An isoleucine, set in a loop between an arginine and a lysine, gives a greasy landmark to this site on an ASCH domain-containing protein from Bacillota. The binder is a nanobody. All structures and binding effects here are computed, not measured.

Target: MFALNFQSSHHEELLQSRIKNCTVRLGDLREVYAENSLVWITFGKKLSPRKKMYQAIIDKIHIKKFSQLTAEDLVHQNPTITTTEELIKFFETLYAKSISPNDIVSVIYFSEVLGE

Starting binder: QVQLQESGGGLVQPGGSLRLSCAASGSISSLYGVGWYRQPPGKQREWVATIARNGRTLYADSVKGRFAISRDNAKNTVYLQMNDLKPEDTAVYYCNALRKYSTSWGQGTQVTVSS

Predicted starting complex, target first:
């Protein structure tokens, strides 16, 4: 099953408003996700049932270092995170490990498929 | 690209109010969202508030209950009503228009809260 799952209630709110149309994920995820493919946008914590929110198409996948993230990437990913340094700190907490600005991320843009 | 022009900044005493305006050169009804950010002196730019295409509003914790974002689609303008202003609200305030793959920034308007 192809899904982009989100766990925080803040992300759920941003997705419901459709402001969030980009997710930044650690590593090169092109073996998991493909441009122009359908995915479910889902919400749920790791050990809980996941709720389908809406269907989306993956518009673009960019492989970048953290240091190559643009202000546009950050705003589309989460408007409340305004610097790469803030995002790195968030990832260090999330993954419980040190993150370098040279580490690779997948920048995944997606848009809602209307009618379902 | 949509062009944005902020206005309404100025000098105000603590406890006072200001209303900022962000006038867009084109329709704002199709934008994913319009947001306000601010950059305090010597600090990094920080998010303040956003109004989404569907009208939902979101606020930073530091401004909840004091600031209100709104829009007028007919005038292609987004407003930030700022009440109970505090010295820490002193900053250049920027408007940001969010499109599918891009954003546009205004030039900023200075807000100074000082006795």
């Amino acid at each position: 099953m192809f899904a982009l799952n989100f766990q925080s209630s803040h992300h759920e709110e941003l997705l419901q408003s459709r402001i969030k149309n980009c997710t930044v994920r650690l590593g090169d995820l092109r073996e998991v996700y493909a441009e122009n493919s359908l995915v479910w946008i889902t919400f749920g914590k790791k050990l809980s049932p996941r709720k389908k929110m809406y269907q989306a198409i993956i518009d673009k996948i960019h492989i970048k270092k953290f240091s190559q993230l643009t202000a546009e990437d950050l705003v589309h990913q989460n408007p409340t995170i305004t610097t790469t340094e803030e995002l790195i700190k968030f990832f260090e907490t999330l993954y419980a490990k040190s993150i370098s600005p040279n580490d690779i991320v997948s920048v995944i843009y997606f848009s809602e498929v209307l009618g379902e | 690209q949509v062009q944005l022009q902020e206005s309404g900044g100025g000098l105000v005493q603590p406890g006072g109010s200001l209303r900022l305006s962000c006038a867009a050169s084109g329709s704002i009804s199709s934008l994913y969202g319009v947001g306000w950010y601010r950059q305090p002196p010597g600090k990094q730019r920080e998010w303040v508030a956003t109004i989404a295409r569907n009208g939902r509003t979101l606020y930073a914790d530091s401004v909840k209950g004091r600031f209100a974002i709104s829009r007028d689609n007919a005038k292609n303008t987004v407003y930030l009503q700022m009440n109970d202003l505090k010295p820490e609200d002193t900053a250049v305030y920027y408007c940001n228009a969010l499109r599918k793959y891009s954003t546009s920034w205004g030039q900023g308007t200075q807000v100074t809260v000082s006795s």

Numbering runs sequentially along each chain, not by an antibody scheme. Every candidate mutates the working design, the best binder so far, which is initially the starting sequence.

## Candidate 1

Do asparagine 54 to histidine and leucine 58 to tyrosine make a better binder?

Prediction: No, a far poorer one. In the binder's CDR2, Asn54 only grazes target Gln16 and Ser17, while Leu58 rests against target Glu13. The candidate has no reliable pose. The larger rings may crowd this helix, but neither can be blamed alone.

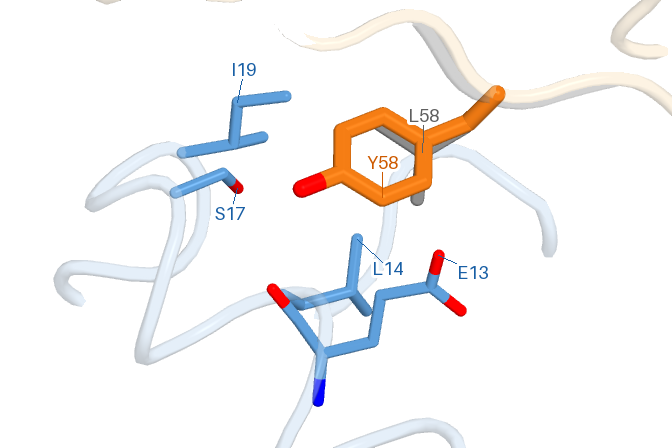
Leucine 58 to tyrosine, laid onto the earlier pose near target Glu13 and Leu14, with the old side chain gray, the new orange and target residues blue. The close-ups each come from a single predicted structure, whose polar contacts are dashed; the text goes by what most predictions agree on, which may be fewer bonds.

## Candidate 2

With alanine 52 to serine and tyrosine 101 to glycine, is binding kept, gained or lost?

Prediction: Much is likely lost. Ala52 touches target Ile19. Tyr101, in CDR3, lies against target Asp59, Lys60 and Tyr109 and hydrogen-bonds to Asp59. Glycine has no side chain to cover that surface, which may explain why no dependable complex emerges.

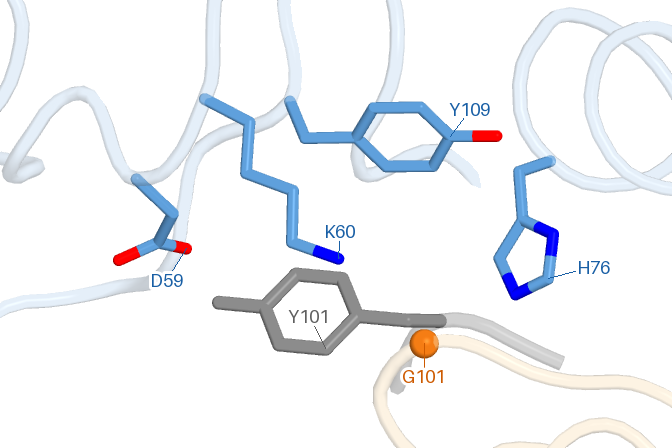
Tyrosine 101 to glycine, laid onto the earlier pose by target Asp59, Lys60 and Tyr109.

## Candidate 3

What do arginine 56 to proline and asparagine 96 to arginine do to binding?

Prediction: They weaken it greatly. Arg56 leans on target Ser17, and Asn96 skims target Val75. The candidate cannot be placed with confidence. Proline may distort CDR2, or arginine may be too long for position 96.

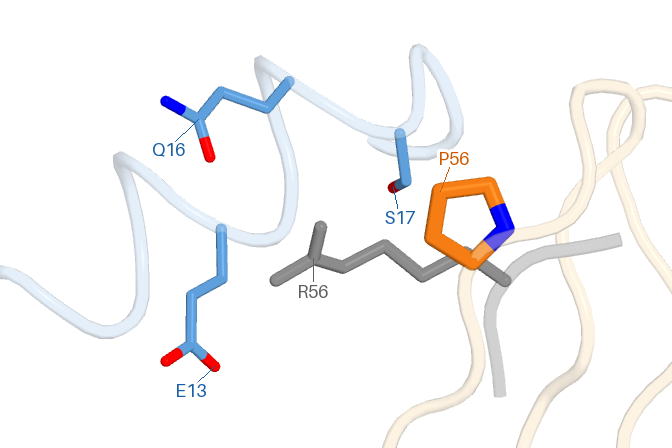
Arginine 56 to proline, near target Gln16 and Ser17.

## Candidate 4

Are tyrosine 101 to phenylalanine and threonine 103 to isoleucine an upgrade or a downgrade?

Prediction: An upgrade. Phe101 gives up the hydrogen bond to target Asp59 but keeps the ring's contacts. Ile103 retains threonine's contact with target Val75 and also reaches Glu72, so extra nonpolar packing along this helix may help. Both mutations enter the working design.

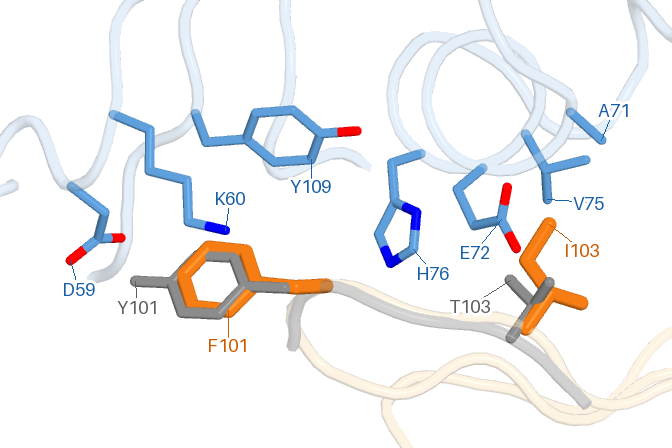
Tyrosine 101 to phenylalanine and threonine 103 to isoleucine, with target Asp59, Tyr109, Glu72 and Val75.

## Candidate 5

Would arginine 56 to asparagine with lysine 100 to valine outcompete the working design?

Prediction: No, it would plausibly lose badly. In the working design, Arg56 hydrogen-bonds to target Gln16, and Lys100 forms a salt bridge with target Asp59 and a hydrogen bond with Ser111. Valine can supply neither of lysine's bonds, a possible reason the pose becomes uncertain.

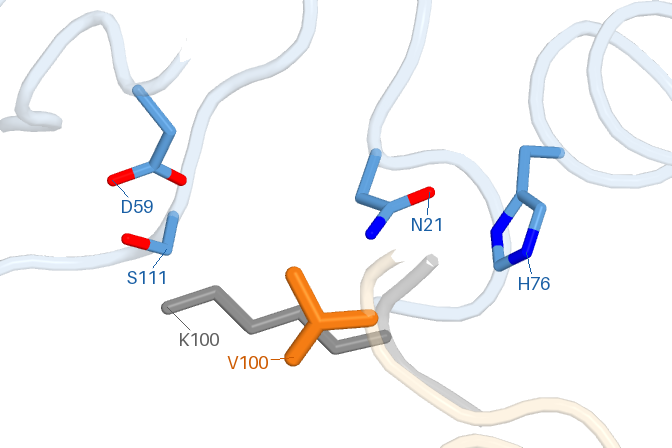
Lysine 100 to valine, near target Asp59 and Ser111.

## Candidate 6

Is the binder better with arginine 53 to glycine and phenylalanine 101 to isoleucine?

Prediction: No, it is much poorer, with no trustworthy pose. Arg53 has no lasting target contact, though glycine could loosen CDR2. Branched isoleucine may be a poor substitute for the flat ring against target Asp59, Lys60 and Tyr109.

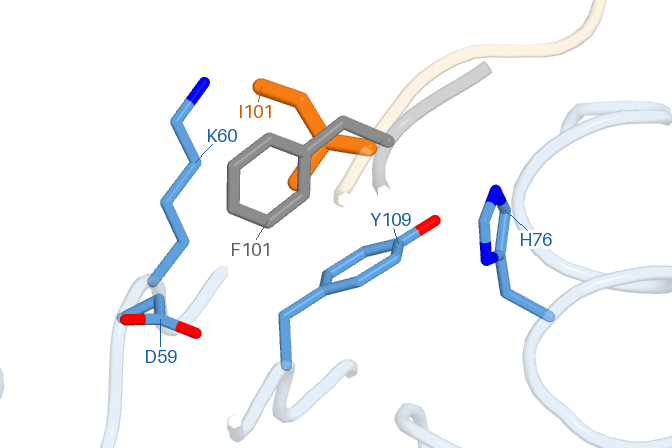
Phenylalanine 101 to isoleucine, beside target Asp59, Lys60 and Tyr109.

## Candidate 7

Should arginine 99 to glycine with phenylalanine 101 to tyrosine keep, gain or lose binding?

Prediction: It should lose a great deal. Gly99 preserves the backbone hydrogen bond to target His76, and Tyr101 restores the bond to target Asp59, so the contacts do not explain the drop. Glycine may leave CDR3 too flexible.

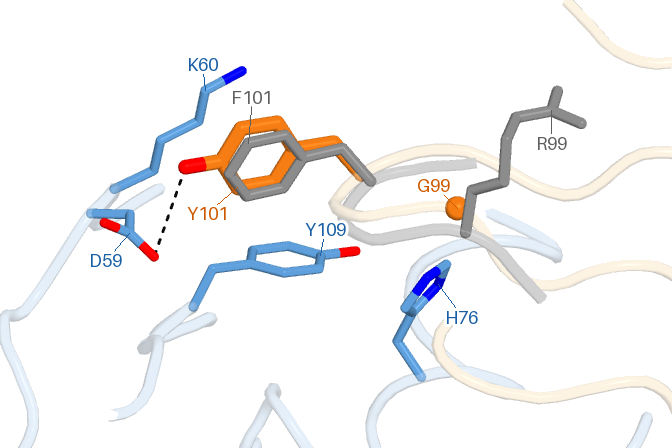
Arginine 99 to glycine and phenylalanine 101 to tyrosine, with target His76 and Asp59.

## Candidate 8

How do threonine 50 to aspartate and phenylalanine 101 to histidine affect binding?

Prediction: They weaken it sharply, leaving no credible pose. Thr50 sits against target Ile19, an unwelcoming neighbour for a charge. Histidine offers target Lys60 and Tyr109 a smaller, more polar ring. Either change could be responsible.

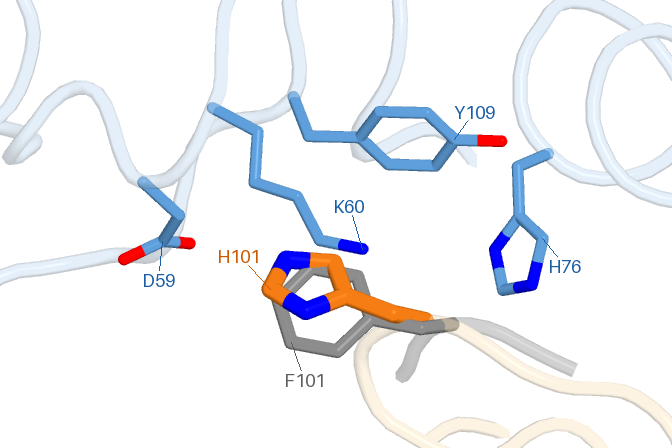
Phenylalanine 101 to histidine, beside target Asp59, Lys60 and Tyr109.

## Candidate 9

Do leucine 58 to asparagine and leucine 98 to isoleucine upgrade or downgrade the binder?

Prediction: A large downgrade. Leu58 meets target Glu13, and Leu98 meets target Val75 and His76. The candidate finds no convincing placement, perhaps because asparagine sheds nonpolar surface or isoleucine branches too near the backbone.

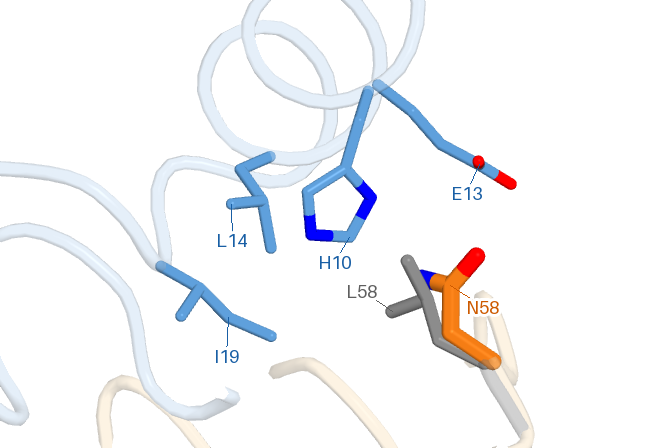
Leucine 58 to asparagine, laid onto the earlier pose near target Glu13 and Leu14.

## Candidate 10

Could alanine 52 to leucine with lysine 100 to arginine beat the working design?

Prediction: No, it would plausibly fall far behind, and its pose is unresolved. Leucine may overfill alanine's space beside target Ile19. Arginine keeps the charge, but its broad tip may not fit where lysine meets target Asp59 and Ser111.

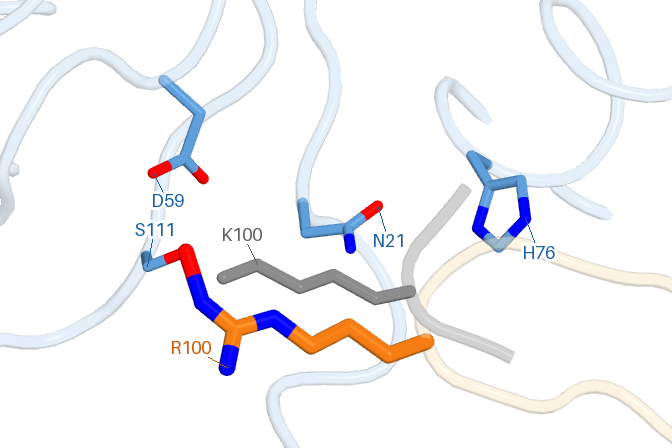
Lysine 100 to arginine, near target Asp59 and Ser111.

## Candidate 11

Do leucine 98 to lysine and serine 102 to histidine improve the binder?

Prediction: No, it is far poorer. Lys98 still touches target Val75 and His76 and adds hydrogen bonds to Asn21 and the Ile19 backbone. His102, like serine, only brushes target Glu72 and His76. The cost of partly burying lysine's charge may outweigh the new bonds.

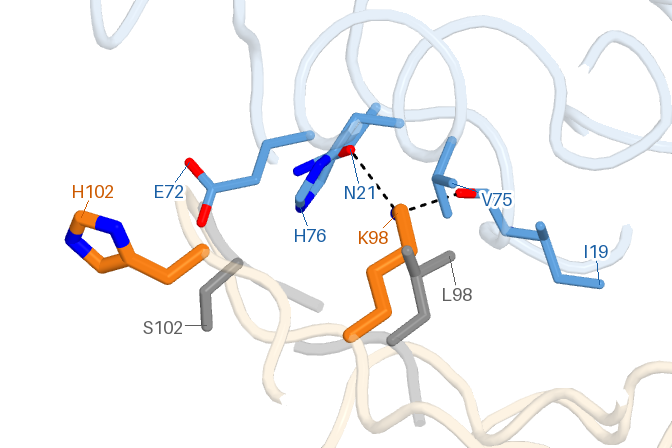
Leucine 98 to lysine and serine 102 to histidine, with target Ile19, Asn21, Val75 and His76.

## Candidate 12

Is binding kept, gained or lost with tyrosine 32 to tryptophan and lysine 100 to glutamate?

Prediction: A heavy loss is likely, and no firm pose appears. Tyr32, in CDR1, rests on target Asn21, where tryptophan may be too bulky. Glutamate replaces the partner of target Asp59 with a like charge, probably turning attraction into repulsion.

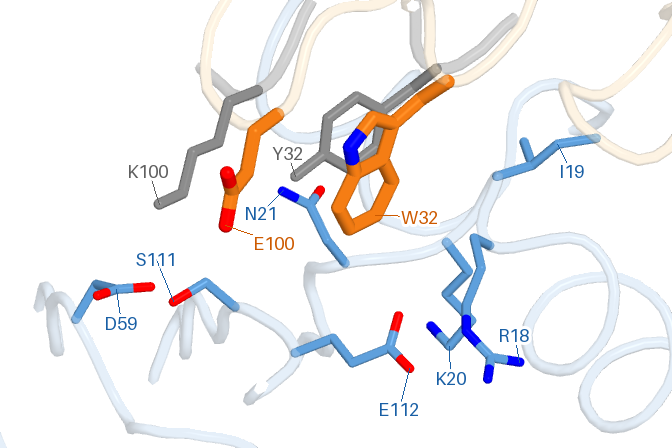
Tyrosine 32 to tryptophan and lysine 100 to glutamate, near target Asn21 and Asp59.

## Candidate 13

What happens to binding with tyrosine 32 to phenylalanine and isoleucine 103 to glutamate?

Prediction: It weakens severely, and the placement is unreliable. Phenylalanine removes the hydroxyl from the ring beside target Asn21. Glutamate puts a negative charge where isoleucine touches target Glu72 and Val75, and neither neighbour is likely to welcome it.

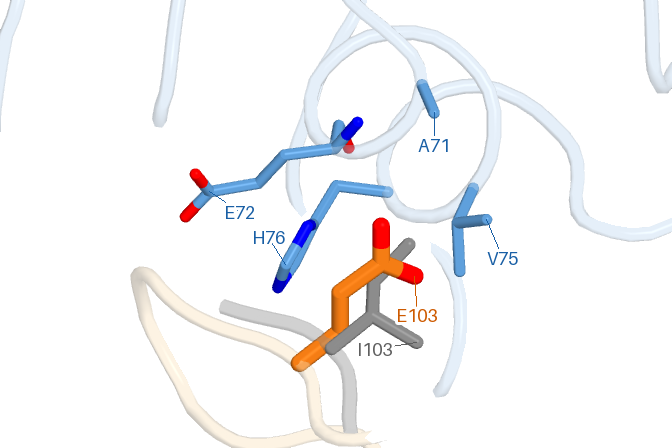
Isoleucine 103 to glutamate, near target Glu72 and Val75.

## Candidate 14

Is tyrosine 32 to glutamine with alanine 52 to serine a step up or down?

Prediction: A step up. Where tyrosine simply lay against target Asn21, Gln32 hydrogen-bonds to it and to the backbone of target Arg18 and Ile19. A flexible amide seems well matched to this loop. Ser52 keeps target Ile19 and adds Ser17, which suggests that glycine was the trouble in candidate 2. Both mutations are carried forward.

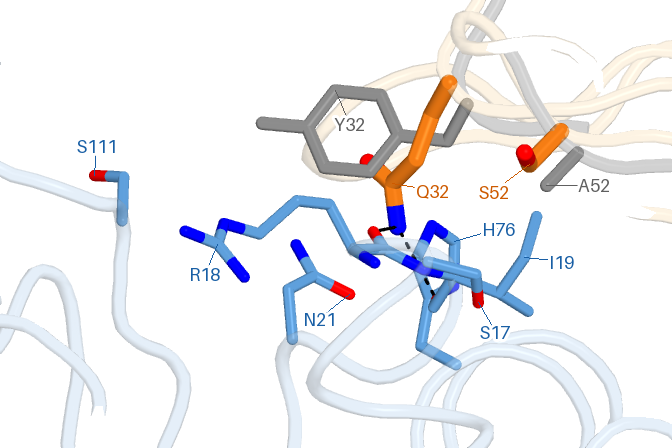
Tyrosine 32 to glutamine and alanine 52 to serine, with target Ser17, Arg18, Ile19 and Asn21.

## Candidate 15

Would leucine 58 to isoleucine with serine 102 to isoleucine outcompete the working design?

Prediction: No, it would plausibly lose by a wide margin. Leu58 now spans target Glu13 and Leu14, but Ile58 reaches only Glu13. Ile102 stays as peripheral to target Glu72 and His76 as serine. Leucine's shape may matter, though the pairing leaves that unproven.

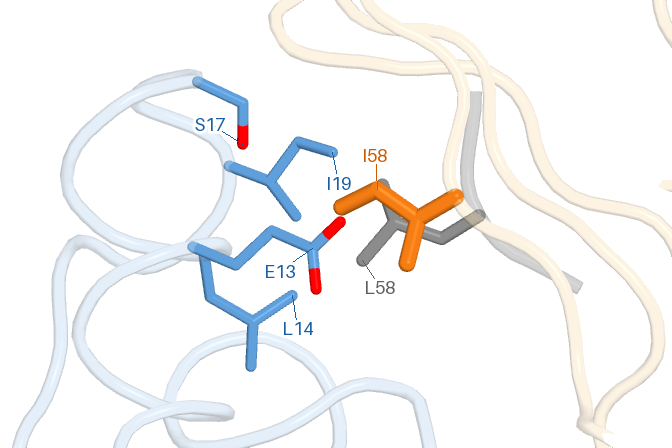
Leucine 58 to isoleucine, near target Glu13 and Leu14.

## Candidate 16

Do arginine 56 to isoleucine and asparagine 96 to glutamine give a better binder?

Prediction: Yes, a better one. Ile56 keeps target Ser17 but loses arginine's contact and hydrogen bond with Gln16. Gln96 still just skims target Val75. Elsewhere, binder Leu98 gains target Ile19, while binder Tyr37 lets go of target Pro79 and Thr82. These mixed changes do not clearly explain the gain. Both mutations join the working design.

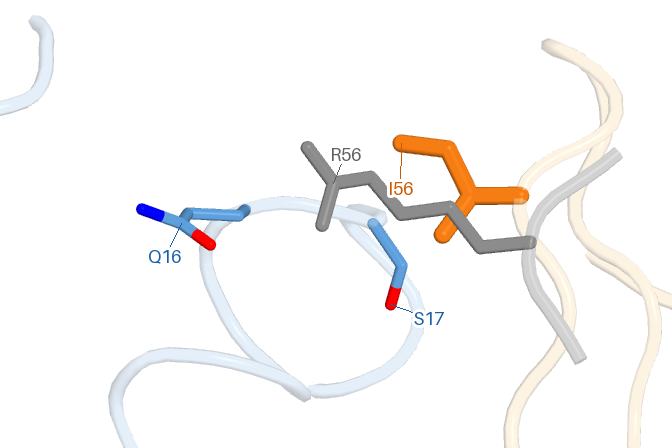
Arginine 56 to isoleucine, beside target Gln16 and Ser17.

## Candidate 17

Will isoleucine 56 to serine with phenylalanine 101 to tryptophan keep, gain or lose binding?

Prediction: It is likely to keep it. Ser56 still touches target Ser17, and Trp101 covers target Asp59, Lys60 and Tyr109 as phenylalanine does. A larger ring appears to fit, but without a gain the working design stays unchanged.

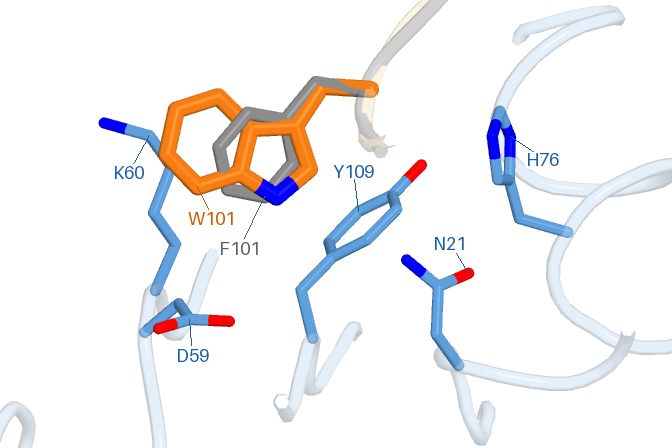
Phenylalanine 101 to tryptophan, against target Asp59, Lys60 and Tyr109.

## Candidate 18

What do serine 52 to threonine and isoleucine 56 to serine do to binding?

Prediction: They weaken it greatly. Thr52 keeps target Ile19, but both mutated positions lose Ser17, and binder Leu58 slips off target Leu14. Since Ser56 is tolerated in candidate 17, albeit alongside Trp101, threonine's extra methyl may be nudging CDR2 away from the helix.

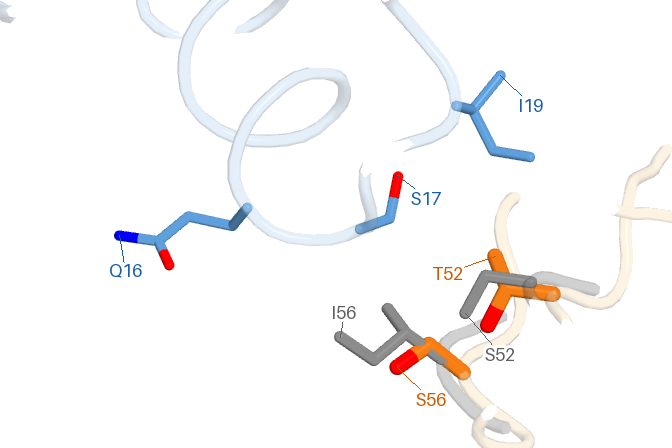
Serine 52 to threonine and isoleucine 56 to serine, near target Ser17 and Ile19.

## Candidate 19

Are glutamine 32 to isoleucine and lysine 100 to glutamate an upgrade or a downgrade?

Prediction: A steep downgrade, with no secure pose. Isoleucine cannot reproduce glutamine's hydrogen bonds to target Arg18, Ile19 and Asn21, and glutamate again forfeits the salt bridge to target Asp59. Both losses may contribute.

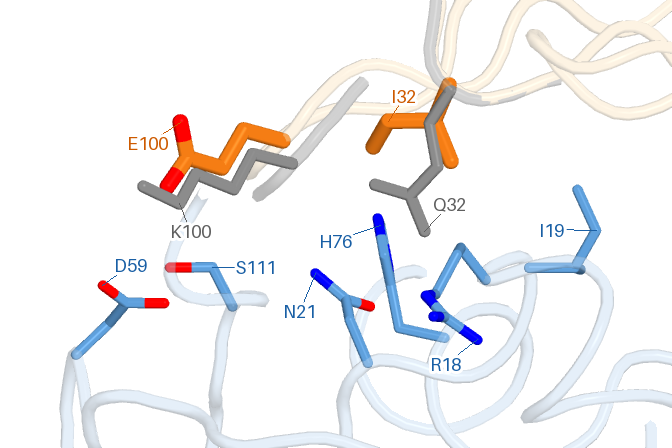
Glutamine 32 to isoleucine and lysine 100 to glutamate, laid onto the earlier pose near target Asn21 and Asp59.

## What the predictions favor

Candidate 16 is the best overall, with a confidently modelled interface and far better predicted binding than the start. It carries Gln32, Ser52, Ile56, Gln96, Phe101 and Ile103.

Final binder: QVQLQESGGGLVQPGGSLRLSCAASGSISSLQGVGWYRQPPGKQREWVATISRNGITLYADSVKGRFAISRDNAKNTVYLQMNDLKPEDTAVYYCQALRKFSISWGQGTQVTVSS

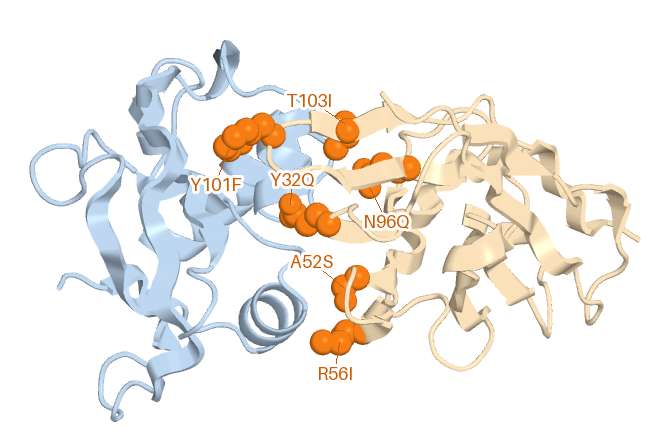
The final complex, with the target pale blue, the binder pale orange and side chains that differ from the start as orange spheres.

Because mutations come in pairs, preferences at single positions are inferences. Around target Ile19, the predictions favor uncharged contact from binder Thr50, Leu58 and Leu98, a small residue at 52, and glutamine at 32 to hydrogen-bond with the loop. In CDR3, they favor lysine at 100 opposite target Asp59, phenylalanine or perhaps tryptophan at 101 against target Lys60 and Tyr109, and isoleucine at 103 along target Ala71, Glu72 and Val75. The backbone of binder Arg99 and Lys100 holds target His76, while framework Gln44, Arg45 and Trp47 meet the target loop from Pro79 to Thr83.

The predictions disfavor acidic residues at binder positions 50, 100 and 103, extra bulk at 52, glycine at 99, small or nonaromatic residues at 101, and replacing Leu58 or Leu98. On this target, an added hydrogen bond does not by itself mean stronger predicted binding.